# Mutating a minibinder against a Limosilactobacillus LXG protein

The target is an LXG domain-containing protein from Limosilactobacillus.

Target sequence: MEDYIDQHSQQTTQTGKTVTTNNGQTEYLENKEEFIRTFTSLGIKTEDLSKAEGNEWRNAIRNEGENFSASASVKKIEDNHRSEIIKVKELSDQLHQLDQKIQQNNYPSKADKETIHEAYLNLKHFATHATDLGGSFETYVQEHNDLDRKMGDSAEALKDL

Starting binder: MSYIGLPFEKLTEEEKETYRKAFKAYKAGDAKELARIAREKGPKIKSKRLKTILSLFLRYDKQ

The predicted pose of the binder on its target:
């Protein structure tokens, strides 16, 4: 007795194709390439923003001395970078949408989906770090370094997809 | 200049120069220059991170 489900999924559920349809595969490959391009662009912009903000924060501490106000300095820094913050948030939303489409696609392996999702989460955390300044300056610098290292790890995982 | 997880300070001076030229070409959308850099300098690169970053830059230039 043939396995009805196995035969049905192999021979009848698709327009002459196996589980991996041309639409599913083509859509995945297009979304993957756009994900990797968006990841690269967003990673660059996020790192630039975070480094500029960190330098300005350091300069505020150095220049203001006893008159330093962390909340006032952070607000000024964010105001100075409003357009970059908006762009980073827009690209982060775009990357999220691409990740969601990829996770819903059945063509890629579970491992490839996990690699892409982890890259999205790492970059989301870095984008949040760069667009919502808080904590102490020392913590901000440590978070930047940790998140940037994770970006490199994700870049290495993505390059072979 | 952004490094996206590249430990720039650990690169050789030649690798740093390769990255600077590649980053400039990437920002300009200059796919021909990126391809030239990858062809001419790629075999000399020892840094795994730098090789990775260049590979990603080449994908971006298809925009």
């Amino acid at each position: 007795m043939e396995d009805y489900i196995d035969q049905h999924s192999q021979q009848t559920t698709q327009t002459g194709k196996t589980v991996t349809t041309n639409n599913g595969q083509t859509e995945y490959l297009e979304n993957k390439e756009e994900f990797i391009r968006t990841f690269t662009s967003l990673g660059i912009k996020t790192e630039d923003l975070s480094k500029a903000e960190g330098n300005e924060w350091r300069n505020a501490i150095r220049n203001e001395g006893e008159n330093f106000s962390a909340s006032a300095s952070v607000k000024k820094i964010e105001d100075n970078h409003r357009s970059e913050i908006i762009k980073v948030k827009e690209l982060s939303d775009q990357l999220h949408q691409l990740d969601q489409k990829i996770q819903q696609n059945n063509y890629p392996s579970k491992a490839d989906k996990e690699t892409i999702h982890e890259a999205y989460l790492n970059l989301k955390h870095f984008a949040t770090h760069a667009t919502d300044l808080g904590g102490s300056f020392e913590t901000y610098v440590q978070e930047h370094n940790d998140l940037d290292r994770k970006m490199g790890d994700s870049a290495e995982a993505l390059k072979d997809l | 200049m952004s490094y996206i997880g590249l430990p720039f300070e650990k690169l050789t001076e030649e690798e740093k120069e390769t990255y600077r030229k590649a980053f400039k070409a990437y920002k300009a959308g200059d796919a021909k220059e990126l391809a030239r850099i990858a062809r001419e300098k790629g075999p000399k690169i020892k840094s795994k991170r730098l090789k990775t970053i260049l590979s990603l830059f080449l994908r971006y230039d298809k925009q």

Every structure here is computed, and every verdict on binding is a prediction rather than a measurement.

## What happens with Arg59 to Phe and Tyr60 to Arg?

This candidate ranks far lower than the starting binder, which remains the parent sequence, the best design so far. In the binder's third helix, Arg59 forms a salt bridge with the target's Glu33, and Tyr60 lies against the target's Arg37. The candidate has no reliable pose, but Arg60 may be repelled by that arginine.

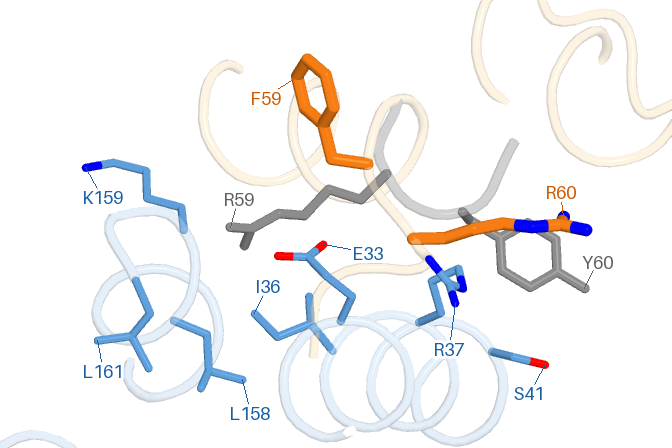
Arg59 to Phe and Tyr60 to Arg, overlaid on the parent's pose near target Glu33 and Arg37, with old side chains gray, new ones orange and target residues blue. The close-ups each come from a single predicted structure, whose polar contacts are dashed; a bond that most other predictions lack is treated as absent in the text.

## How do Tyr3 to Met and Ile4 to Phe fare?

The pair is expected to enhance affinity and becomes the parent sequence. Both sit in the binder's N-terminal loop. Met3 trades a backbone hydrogen bond to target Glu47 for packing against Ile44 and Glu47. Where Ile4 leaned on target Ile44, Phe4 also reaches Phe39, Thr40, Gly43 and Met151. The ring plausibly fills this largely nonpolar patch better, though neither mutation is tested alone.

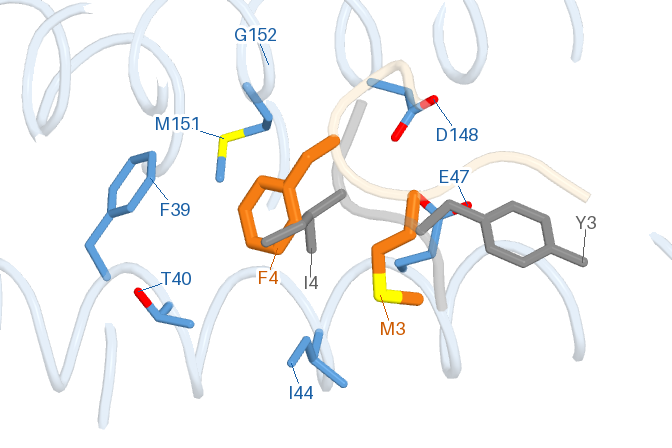
Ile4 to Phe and Tyr3 to Met, with target Phe39, Ile44, Glu47 and Met151.

## What about Ser2 to Thr and Tyr26 to Thr?

Together they rank far lower. Thr2 keeps the serine's hydrogen bond to target Asp148 but loses the backbone bond to Lys51. In the binder's first helix, Tyr26 covered target Thr40 and Ile44 and hydrogen-bonded to the Ser41 backbone. Thr26 only grazes Ile44 and is probably too short.

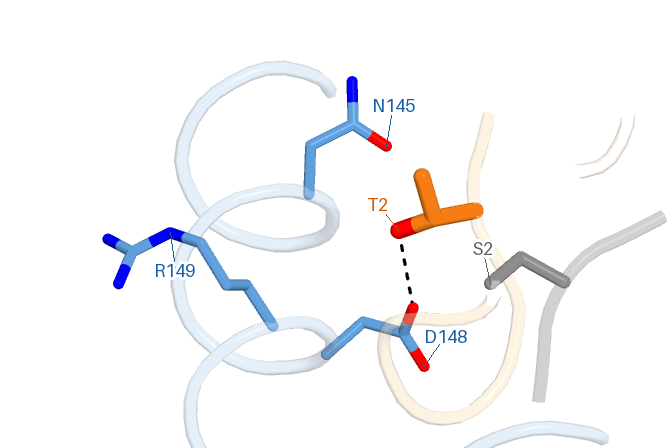
Ser2 to Thr beside target Asn145, Asp148 and Arg149.

## Where do Phe4 to Tyr and Thr52 to Asn lead?

The candidate ranks far lower, with no dependable pose. Tyrosine may bring an unwelcome hydroxyl into the nonpolar patch around Phe4. Asparagine lacks the methyl group of Thr52, a third-helix residue nestled against target Ala155, Glu156 and Lys159. Either could be responsible.

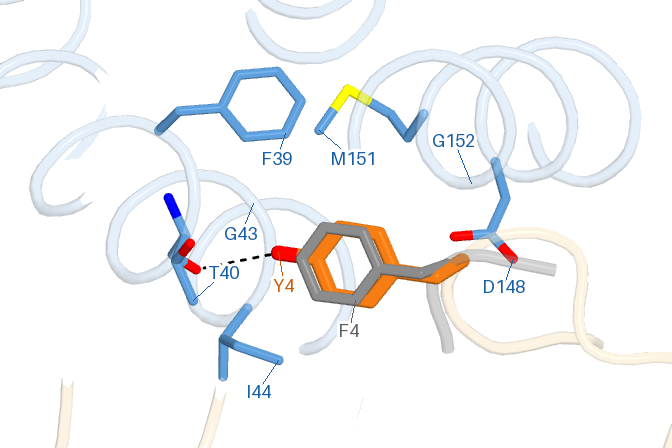
Phe4 to Tyr among target Phe39, Thr40, Ile44 and Met151.

## What comes of Lys32 to Glu, Lys41 to Arg and Ser55 to Ala?

The ranking is about the same, and the parent sequence stays. Binder positions 32 and 41, in the second helix, make no lasting target contact before or after. Position 55, in the third, just brushes target Lys159 with either side chain.

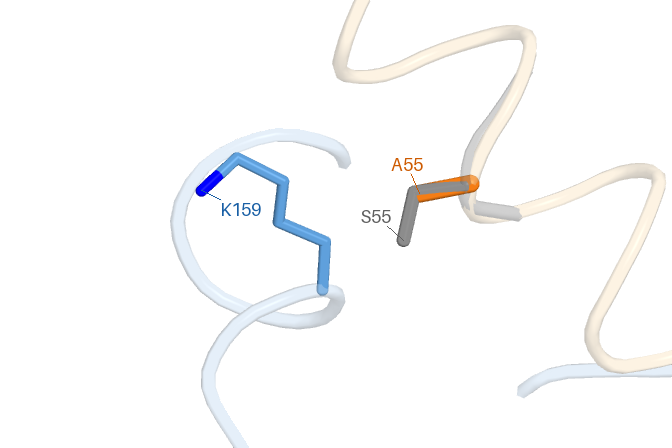
Ser55 to Ala near target Lys159.

## And Ser55 to Ala with Tyr60 to Leu?

This candidate ranks higher, and both mutations carry forward. Ala55 now rests against target Lys159, while Leu60 touches Arg37 less than the tyrosine did. Binder Arg49 gains hydrogen bonds to the target backbone at Arg149 and Gly152, and binder Lys62 meets Glu33. The third helix may be seated better. Ala55 brought no gain in the previous candidate, which hints at Leu60 or the combination.

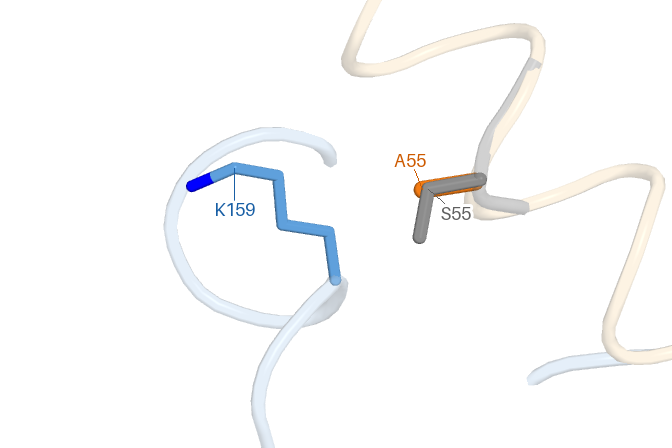
Ser55 to Ala alongside target Lys159.

## What do Phe4 to Tyr, Lys48 to Leu and Lys62 to Arg do?

They are expected to reduce affinity sharply. Tyr4 holds none of the phenylalanine's contacts, again suggesting a poorly tolerated hydroxyl. In the third helix, Leu48 still lies against target Glu156, but Arg62 leaves Glu33 and sits near the like-charged Arg37.

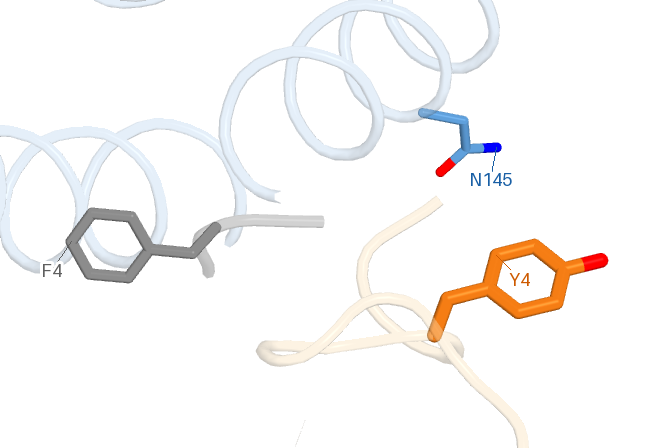
Phe4 to Tyr near target Asn145, with the old binder overlaid on the new pose.

## How does the binder take Ser2 to Gln and Arg59 to Glu?

It ranks far lower. Gln2 preserves the backbone hydrogen bond to target Lys51. Glu59, however, faces target Glu33 with a like charge and gives up the arginine's contacts with Ile36 and the Lys159 and Leu161 backbone. Repulsion is a likely contributor.

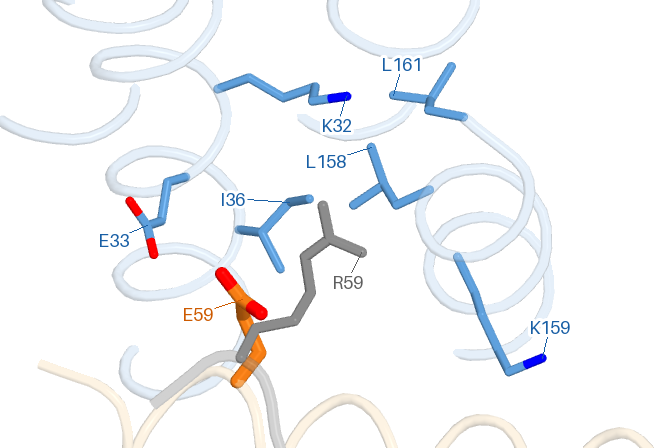
Arg59 to Glu near target Lys32, Glu33 and Ile36.

## What if Ser2 to Gln comes with Leu56 to Thr?

A large reduction in affinity is expected. Gln2 again keeps the bond to target Lys51. In the third helix, Leu56 lay against target Ala155 and Lys159, whereas the smaller, more polar Thr56 only skims Thr40. Neighbouring Phe57 loses target Thr40 and Ile44, suggesting that leucine helps seat this helix, though Gln2 may share the blame.

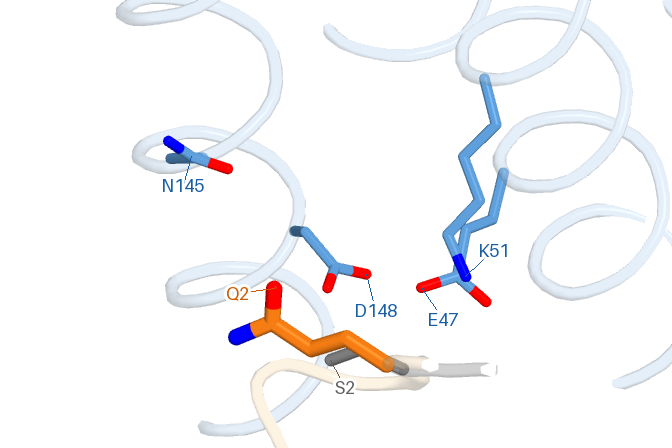
Ser2 to Gln with target Glu47, Lys51 and Asp148.

## What follows from Met3 to His, Arg49 to Thr and Arg59 to Met?

The candidate ranks lower. His3 adds a hydrogen bond to target Asp48, but Thr49 loses all the arginine's contacts, including salt bridges to Asp153 and Glu156. Met59 retains only the packing against target Ile36. These losses seem to outweigh the gain in the loop.

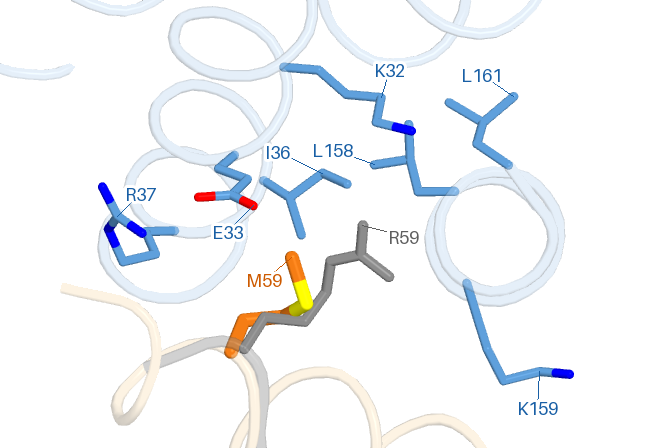
Arg59 to Met with target Glu33, Ile36 and Leu161.

## How about Phe4 to Leu, Lys48 to Met and Arg49 to Lys?

This set ranks far lower. Leu4 keeps target Gly43, Ile44 and Met151 but misses Phe39 and Thr40, and Met48 lets go of Glu156. Lys49 retains the positive charge yet hardly reaches target Gly152 and Asp153, perhaps because it lacks arginine's broad hydrogen-bonding head.

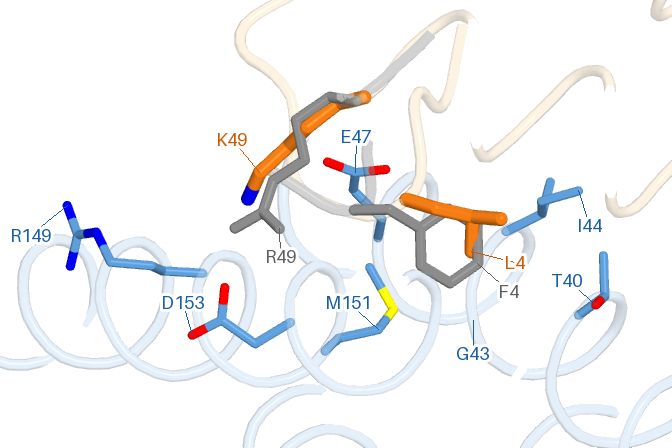
Phe4 to Leu and Arg49 to Lys, with target Ile44, Met151 and Asp153.

## What is the effect of Phe57 to Tyr and Arg59 to Ala?

Affinity is expected to fall steeply. Tyr57 keeps target Ile44 but loses Thr40. Ala59 gives up Glu33 and Ile36, making only a backbone hydrogen bond to target Arg37. Binder Phe4, Phe23 and Tyr26 also shed contacts, so the disturbance appears to spread.

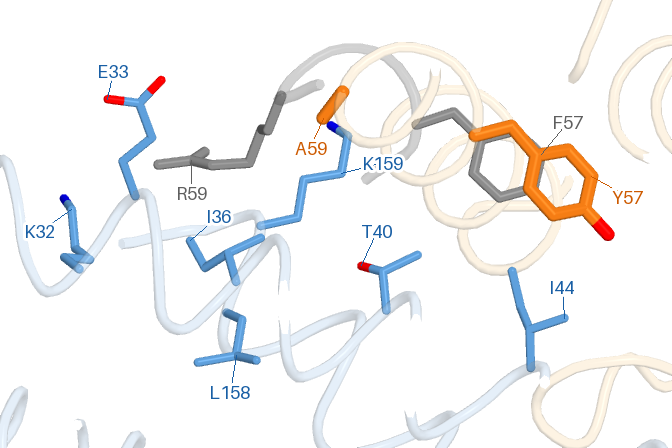
Arg59 to Ala and Phe57 to Tyr, with target Glu33, Ile36, Thr40 and Ile44.

## Where do Met3 to Tyr, Tyr19 to Phe and Phe23 to Leu land?

The candidate ranks higher and takes over as the parent sequence. Met3 touched only target Ile44, while the restored Tyr3 extends across Glu47 and Asp48 and hydrogen-bonds to Asp48. In the first helix, Leu23 maintains the contact with target Ile44, and position 19 stays off the interface. Binder Lys27 regains a salt bridge to Asp48, although Arg49 loses its bridge to Asp153. Better coverage around target Asp48 may explain the gain, but no mutation is isolated.

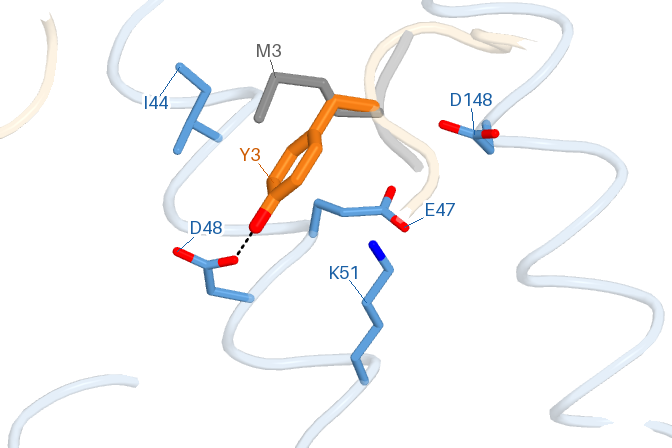
Met3 to Tyr beside target Ile44, Glu47 and Asp48.

## What do Phe4 to Ala, Lys27 to Leu and Thr52 to Val bring?

They rank far lower, and no pose is trustworthy. Chemically, Ala4 removes the ring from the nonpolar patch, Leu27 cannot form the salt bridge to target Asp48, and Val52 lacks the hydroxyl for bonding to target Glu156. Any of these could matter.

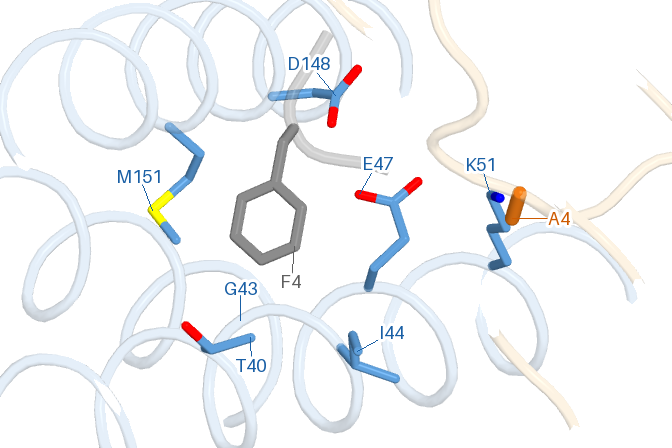
Phe4 to Ala, overlaid on the parent's pose near target Thr40, Ile44 and Met151.

## What about Met1 to Arg and Arg59 to Tyr?

Expected affinity is essentially unchanged, so neither is kept. Arg1 presses closer to target Lys51 than methionine did, despite their like charges. Tyr59 loses the salt bridge but lies against target Glu33 and Ile36, with a backbone hydrogen bond to Arg37. Packing can apparently stand in for charge here, though binder Arg49 also recovers its bridge to Asp153.

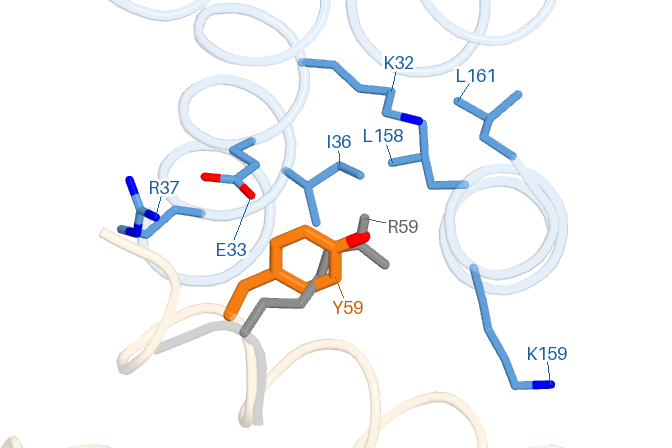
Arg59 to Tyr with target Glu33, Ile36 and Arg37.

## How do Tyr3 to Asn and Leu23 to Ala turn out?

The pair ranks far lower. Asn3 hydrogen-bonds to target Glu47 and Lys51 but gives up the ring's packing, and Ala23 no longer reaches Ile44. Binder Ser2 and Phe4 lose their bonds to target Asp148. The new polar contacts seem a poor substitute for covering Ile44.

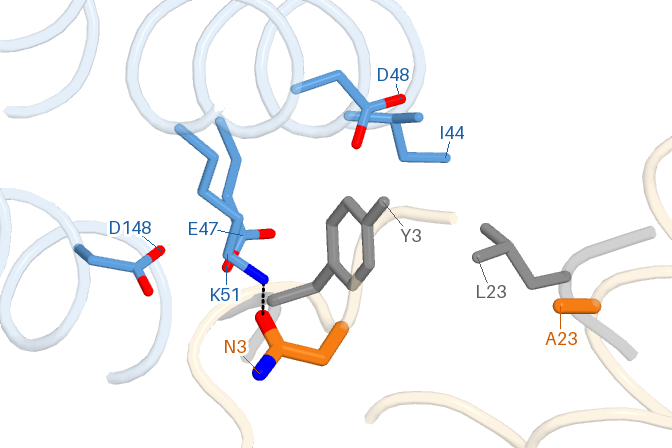
Tyr3 to Asn and Leu23 to Ala, with target Ile44, Glu47 and Lys51.

## What does this target want?

The best design ranks far higher than the start and has a confidently predicted interface. It carries Phe4, Phe19, Leu23, Ala55 and Leu60, with Tyr3 restored.

Final binder: MSYFGLPFEKLTEEEKETFRKALKAYKAGDAKELARIAREKGPKIKSKRLKTILALFLRLDKQ

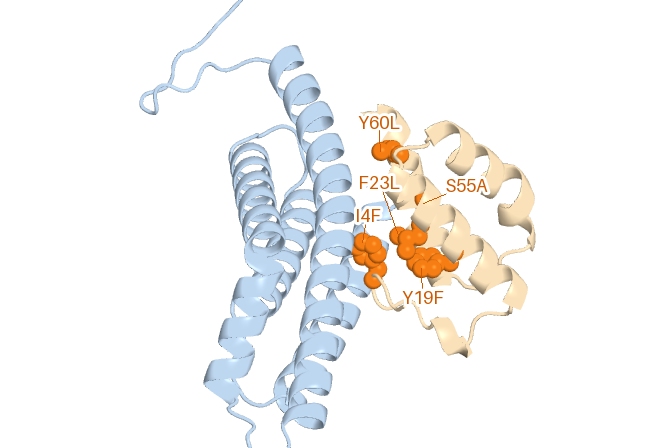
The final complex, with the target pale blue, the binder pale orange and side chains that differ from the start as orange spheres.

Since mutations came in groups, single-position preferences are inferences. The predictions favor phenylalanine at binder position 4, between target Phe39, Ile44 and Met151, with binder Tyr3, Leu23, Tyr26 and Phe57 giving further bulky cover to Ile44. Binder Thr52 and Leu56 suit the surface around target Ala155 and Lys159.

Around this packing, the predictions favor complementary polar groups: binder Ser2 for target Asp148, Lys27 for Asp48, and Arg49 for Glu156. Binder position 59 does best with arginine or tyrosine spanning target Glu33 and Ile36.

They disfavor shrinking the nonpolar contacts, adding hydroxyls to binder Phe4 or Phe57, and placing like charges opposite target Glu33 or Arg37.